Client: A lysine on my target, a cupin from Alphaproteobacteria, meets both chains of my antibody Fv. How do swaps around that site affect binding?

The target is: MALHHAQHGEVVHLSDLVVSRDDAHSTALVKTGAFEAIHLIVHAGAVIPPHHVAGQATLHCLRGRVSVLLGDAAAILQAGDWTYLDGGEEHGIEGIEDAALLLTILFEHPTLS

The starting Fv is: VH: QVQLQESGPGLVKPSETLSLTCTVSGFLISNDEWHWVRQAPGKGLEWLGVIYPDGYSHYNTPFTSRLTISVDTSKNQFSLKLSSVTAADTAVYYCARANDDYFDHWGQGTLVTVSS VL: EIVLTQSPDFQSVTPKEKVTITCRASQSVIDFLHWYQQKPDQSPKLLIKHVDVLESGIPSRFSGSGSGTDFTLTINSLEAEDAATYYCQQTFGQPETFGQGTKLEIK

Consultant: Every structure and binding effect here is a prediction, with no measurement behind it. I use HC and LC for the antibody's heavy and light chains, each numbered sequentially. Your lysine, target Lys31, forms a salt bridge with LC Glu96 and lies against HC Glu33 and HC Tyr52.

Client: The first round is HC Tyr59Leu, in CDR-H2. What happens?

Consultant: The tyrosine rests on target Thr111 and hydrogen bonds to target Ser113. The swap is predicted to be neutral. Leucine keeps no lasting contact, which suggests those interactions add little. The starting design remains the current lead.

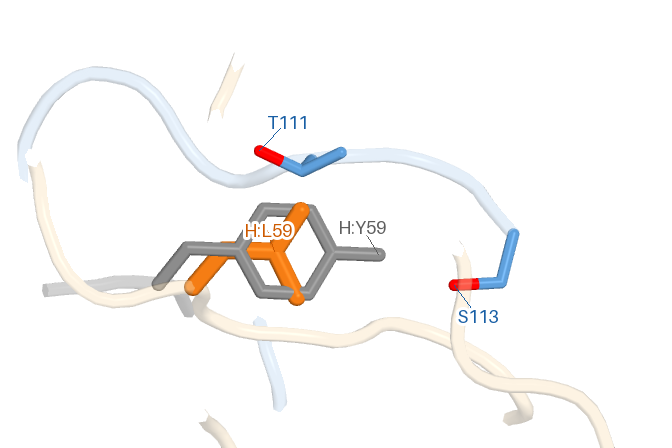
HC Tyr59Leu beside target Thr111 and Ser113, with the old side chain gray, the new one orange and target residues blue. Throughout, dashed lines are the polar contacts of just the one model drawn; the text follows the consensus of the predictions, so the two can differ.

Client: What about HC Tyr56His, in the same loop?

Consultant: This tyrosine lies against target Gly33, Pro110, Thr111 and Leu112. Predicted binding is about unchanged, so the swap is set aside. Histidine only grazes target Gly33, and neighboring hydrogen bonds to target Gly33 and Ser113 disappear, apparently at little net cost.

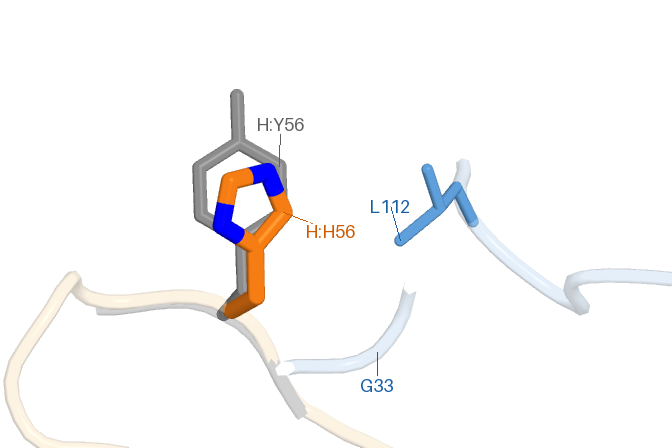
HC Tyr56His near target Gly33 and Leu112, with the old binder overlaid on the new pose.

Client: And LC Val53Ala, in CDR-L2?

Consultant: Valine just brushes target His25. The prediction is neutral, and the current lead stands. Alanine has no stable contact, while LC Asp52 gains a hydrogen bond to that histidine. The valine seems peripheral.

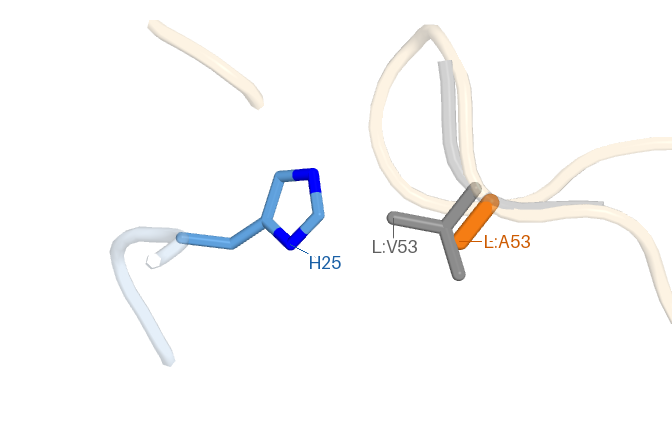
LC Val53Ala beside target His25.

Client: How does HC Tyr56Gly fare?

Consultant: It removes the ring that meets target Gly33 and Pro110 through Leu112. This is a predicted gain and becomes the current lead. Glycine hardly reaches target Gly33, and the same neighboring hydrogen bonds vanish as with histidine, so contacts don't explain the difference. Perhaps the loop benefits from glycine's backbone freedom.

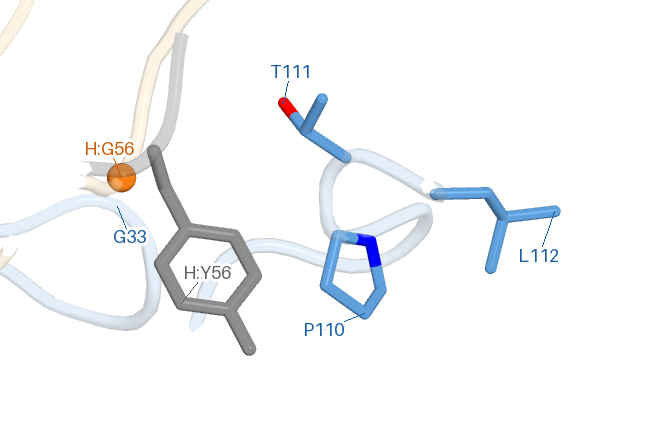
HC Tyr56Gly with target Gly33, Pro110, Thr111 and Leu112.

Client: What does LC Phe32Met do in CDR-L1?

Consultant: Phenylalanine covers target Ser26, Thr27 and Ile38. Methionine is predicted to be neutral and is not kept. It retains only the contact with Ile38, suggesting that an aromatic ring is dispensable here.

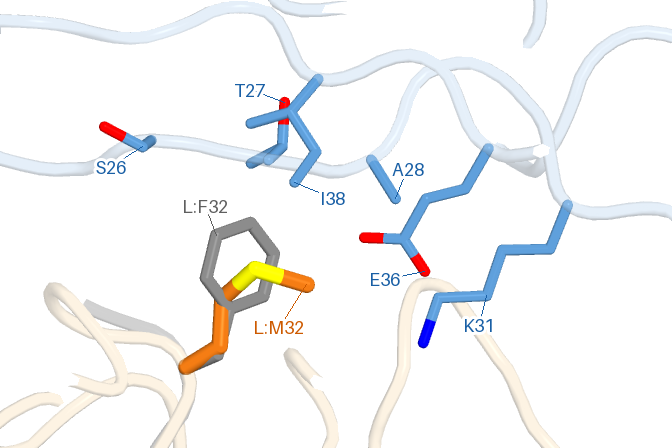
LC Phe32Met among target residues including Ser26, Thr27 and Ile38.

Client: And HC His58Tyr, in CDR-H2?

Consultant: In the current lead, histidine touches target Gly33 and Phe107 and hydrogen bonds to the Gly33 backbone. The swap is predicted to be deleterious, so histidine stays. Tyrosine trades those interactions for contact with target His109, possibly because its longer side chain fits the original spot poorly.

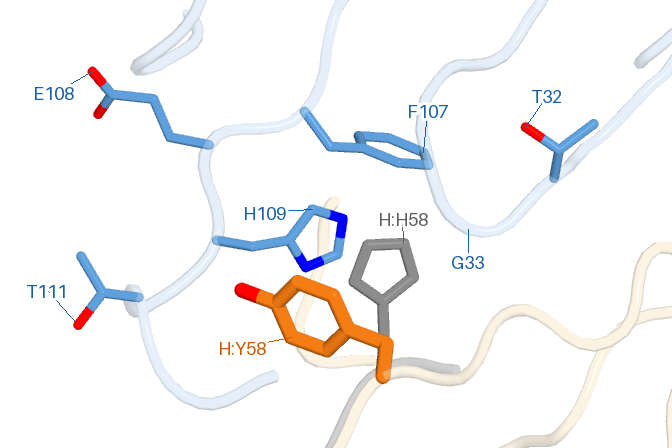
HC His58Tyr near target Gly33, Phe107 and His109.

Client: What comes of HC Asp100Val, in CDR-H3?

Consultant: Aspartate uses its backbone to hydrogen bond with target His5. This round is neutral in the predictions, leaving the current lead in place. Valine nestles against target His4, His5 and Ala28, and its backbone bonds to target Lys31. However, HC Asn31 loses its bond to target Gln7, so the changes may cancel.

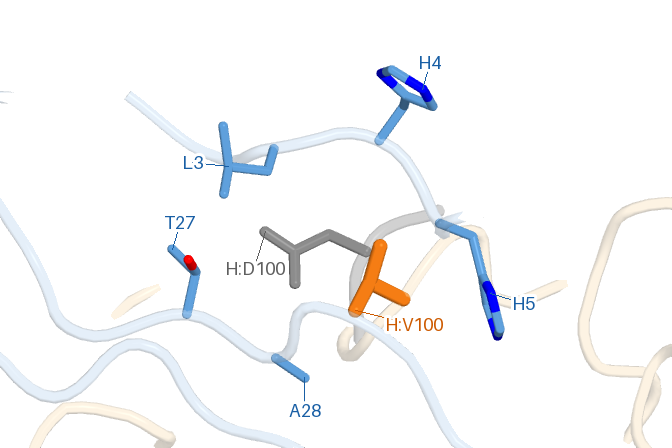
HC Asp100Val near target His4, His5 and Ala28.

Client: How about LC Phe32Leu?

Consultant: The ring being replaced sits against target Ser26, Thr27 and Ile38. Leucine is predicted to boost binding and joins HC Gly56 in the current lead. It touches target Thr27, as LC His50 now does, and HC Asp101 gains a hydrogen bond to target His5. A compact, branched side chain may let its surroundings settle better than phenylalanine or methionine does.

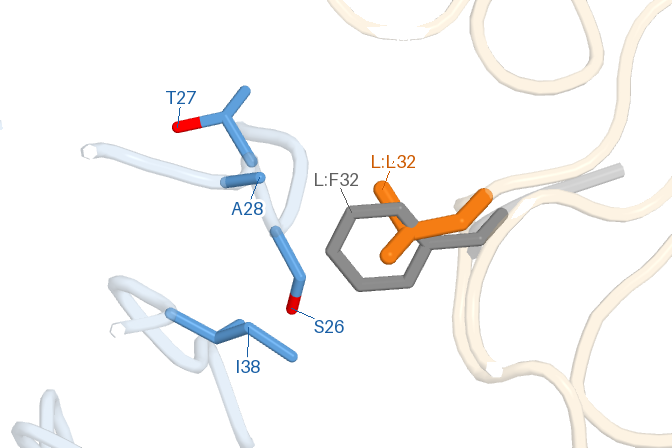
LC Phe32Leu with target Ser26, Thr27, Ala28 and Ile38.

Client: What happens with HC Asp100Glu?

Consultant: The aspartate now shares a backbone-to-backbone hydrogen bond with target Leu3. Glutamate brings a predicted loss and is dropped. It merely skims target His4 and His5, and HC Ser57 loses a bond to target Thr111. Since the charge is the same, the extra length is the likelier problem.

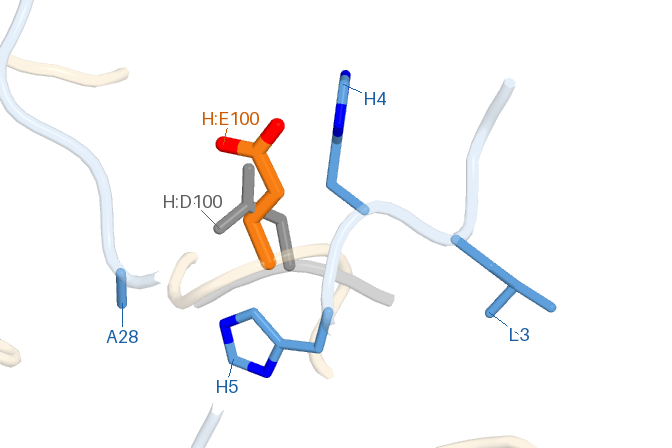
HC Asp100Glu with target Leu3, His4, His5 and Ala28.

Client: And LC Pro95Thr, in CDR-L3?

Consultant: This proline has no persistent contact with the target. The swap is predicted to be beneficial and is carried into the current lead. Threonine makes no lasting contact either, but the LC Gly93 backbone gains a hydrogen bond to target Lys31, while HC Asp54 and HC His58 lose some packing. Removing proline's constraint may help the loop face the lysine.

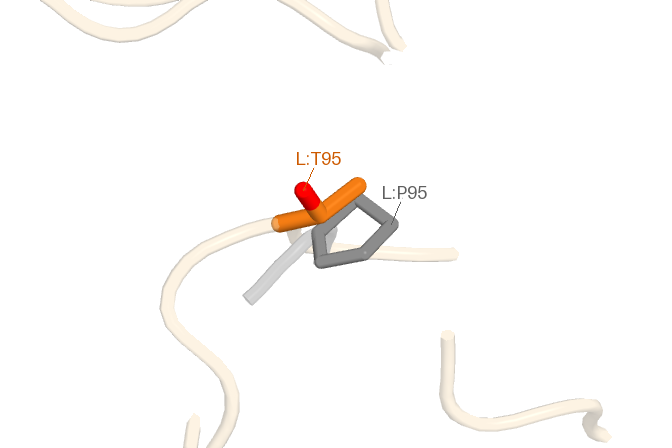
LC Pro95Thr, with no target residue near enough to show.

Client: What does HC Asp100Ser change?

Consultant: At this stage, aspartate lightly touches target Leu3, His4, His5 and Ala28. Predicted binding holds level, and aspartate stays. Serine brushes the same residues except Ala28, so the negative charge appears unnecessary.

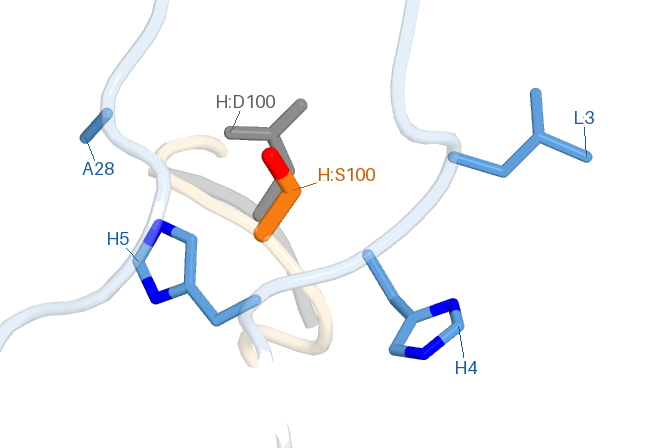
HC Asp100Ser beside target Leu3, His4, His5 and Ala28.

Client: How does LC Asp31Pro fare in CDR-L1?

Consultant: Aspartate leans on target Ser26 and hydrogen bonds to its backbone. Proline is predicted to diminish binding and is discarded. It makes only glancing contact with that serine, although LC Ile30 reaches target His51. The missing hydrogen bond, lost charge or stiffer backbone could each contribute.

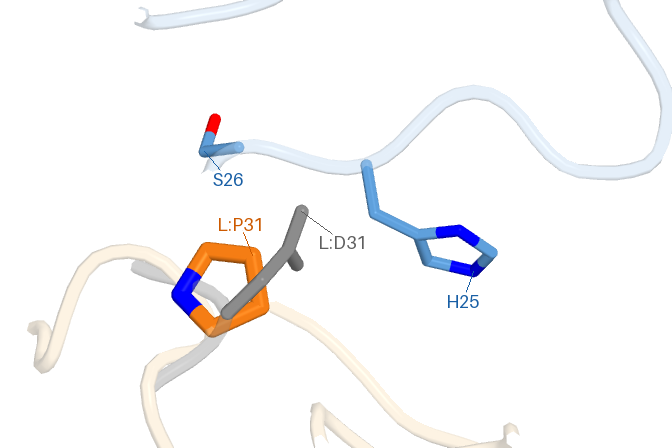
LC Asp31Pro beside target His25 and Ser26.

Client: What about LC Ile30Trp, next door?

Consultant: Isoleucine rests against target Leu40. The swap is predicted to be neutral, so the current lead is unchanged. Tryptophan spreads across target Leu40, Val42, Ile48, His51 and Ile93. The cost of accommodating such a large ring may offset the wider, mostly hydrophobic contact.

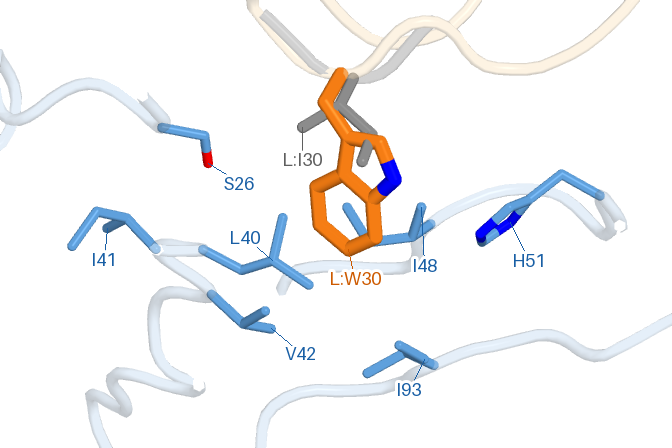
LC Ile30Trp near target Leu40, Val42, Ile48, His51 and Ile93.

Client: And LC Asp31His?

Consultant: This replaces the aspartate that touches target Ser26 and bonds to its backbone. The result is a predicted loss, and the swap is not adopted. Histidine preserves both interactions and adds a hydrogen bond to the serine's side chain, so contacts don't account for it. Aspartate's charge or small size may be what counts.

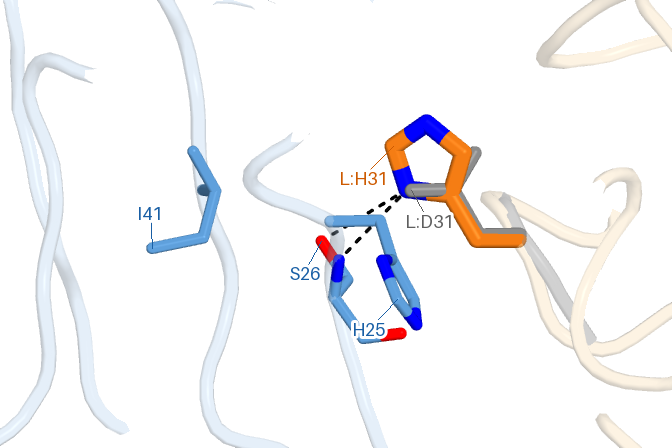
LC Asp31His with target His25, Ser26 and Ile41.

Client: What does LC Asp31Arg do?

Consultant: The starting point is again aspartate's hold on target Ser26. Arginine is predicted to be deleterious, so aspartate remains. Arginine lies against target His25 instead, while LC His50 loses contact with target Thr27 and LC Phe92 with target His51. Taken with proline and histidine, this suggests a preference for a short, acidic side chain.

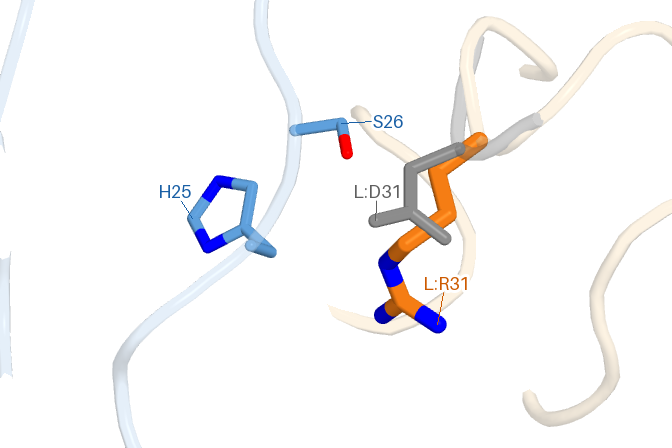
LC Asp31Arg beside target His25 and Ser26.

Client: Which design comes out best overall?

Consultant: The one carrying HC Tyr56Gly + LC Phe32Leu + LC Pro95Thr. It shows a large predicted gain over the start, and its interface is modelled with confidence.

Its sequence is: VH: QVQLQESGPGLVKPSETLSLTCTVSGFLISNDEWHWVRQAPGKGLEWLGVIYPDGGSHYNTPFTSRLTISVDTSKNQFSLKLSSVTAADTAVYYCARANDDYFDHWGQGTLVTVSS VL: EIVLTQSPDFQSVTPKEKVTITCRASQSVIDLLHWYQQKPDQSPKLLIKHVDVLESGIPSRFSGSGSGTDFTLTINSLEAEDAATYYCQQTFGQTETFGQGTKLEIK

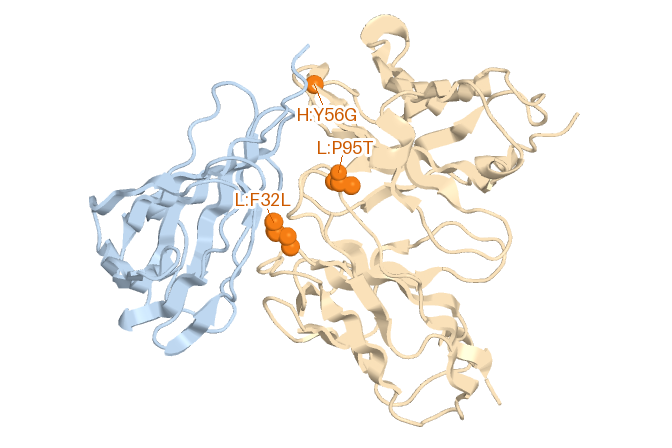
The whole final complex, with the target pale blue, the binder pale orange and side chains that differ from the start as orange spheres.

Client: So what does this target want from a binder?

Consultant: The predictions favor polar partners around target Lys31: an acid at LC Glu96 and backbone hydrogen bonds from LC Thr91 and Gly93. Aromatic rings supply packing, with HC Tyr52 over target Lys31 through Gly33, and LC Phe92 against target Ile38, His51, Val53 and Ile105. HC Glu33 and Asp101 hydrogen bond to target His5. No round varies these antibody positions, so their importance is inferred from contacts alone.

Among the varied positions, the predictions favor aspartate at LC 31 facing target Ser26, leucine at LC 32 against target Thr27, and glycine at HC 56 and threonine at LC 95, both perhaps acting through loop shape. They argue against proline, histidine or arginine at LC 31, tyrosine at HC 58, and glutamate at HC 100, where shorter side chains are tolerated. Extra bulk at LC 30 brings no predicted benefit. Overall, they favor side chains that let the loops settle against the target over ones that simply touch more of it.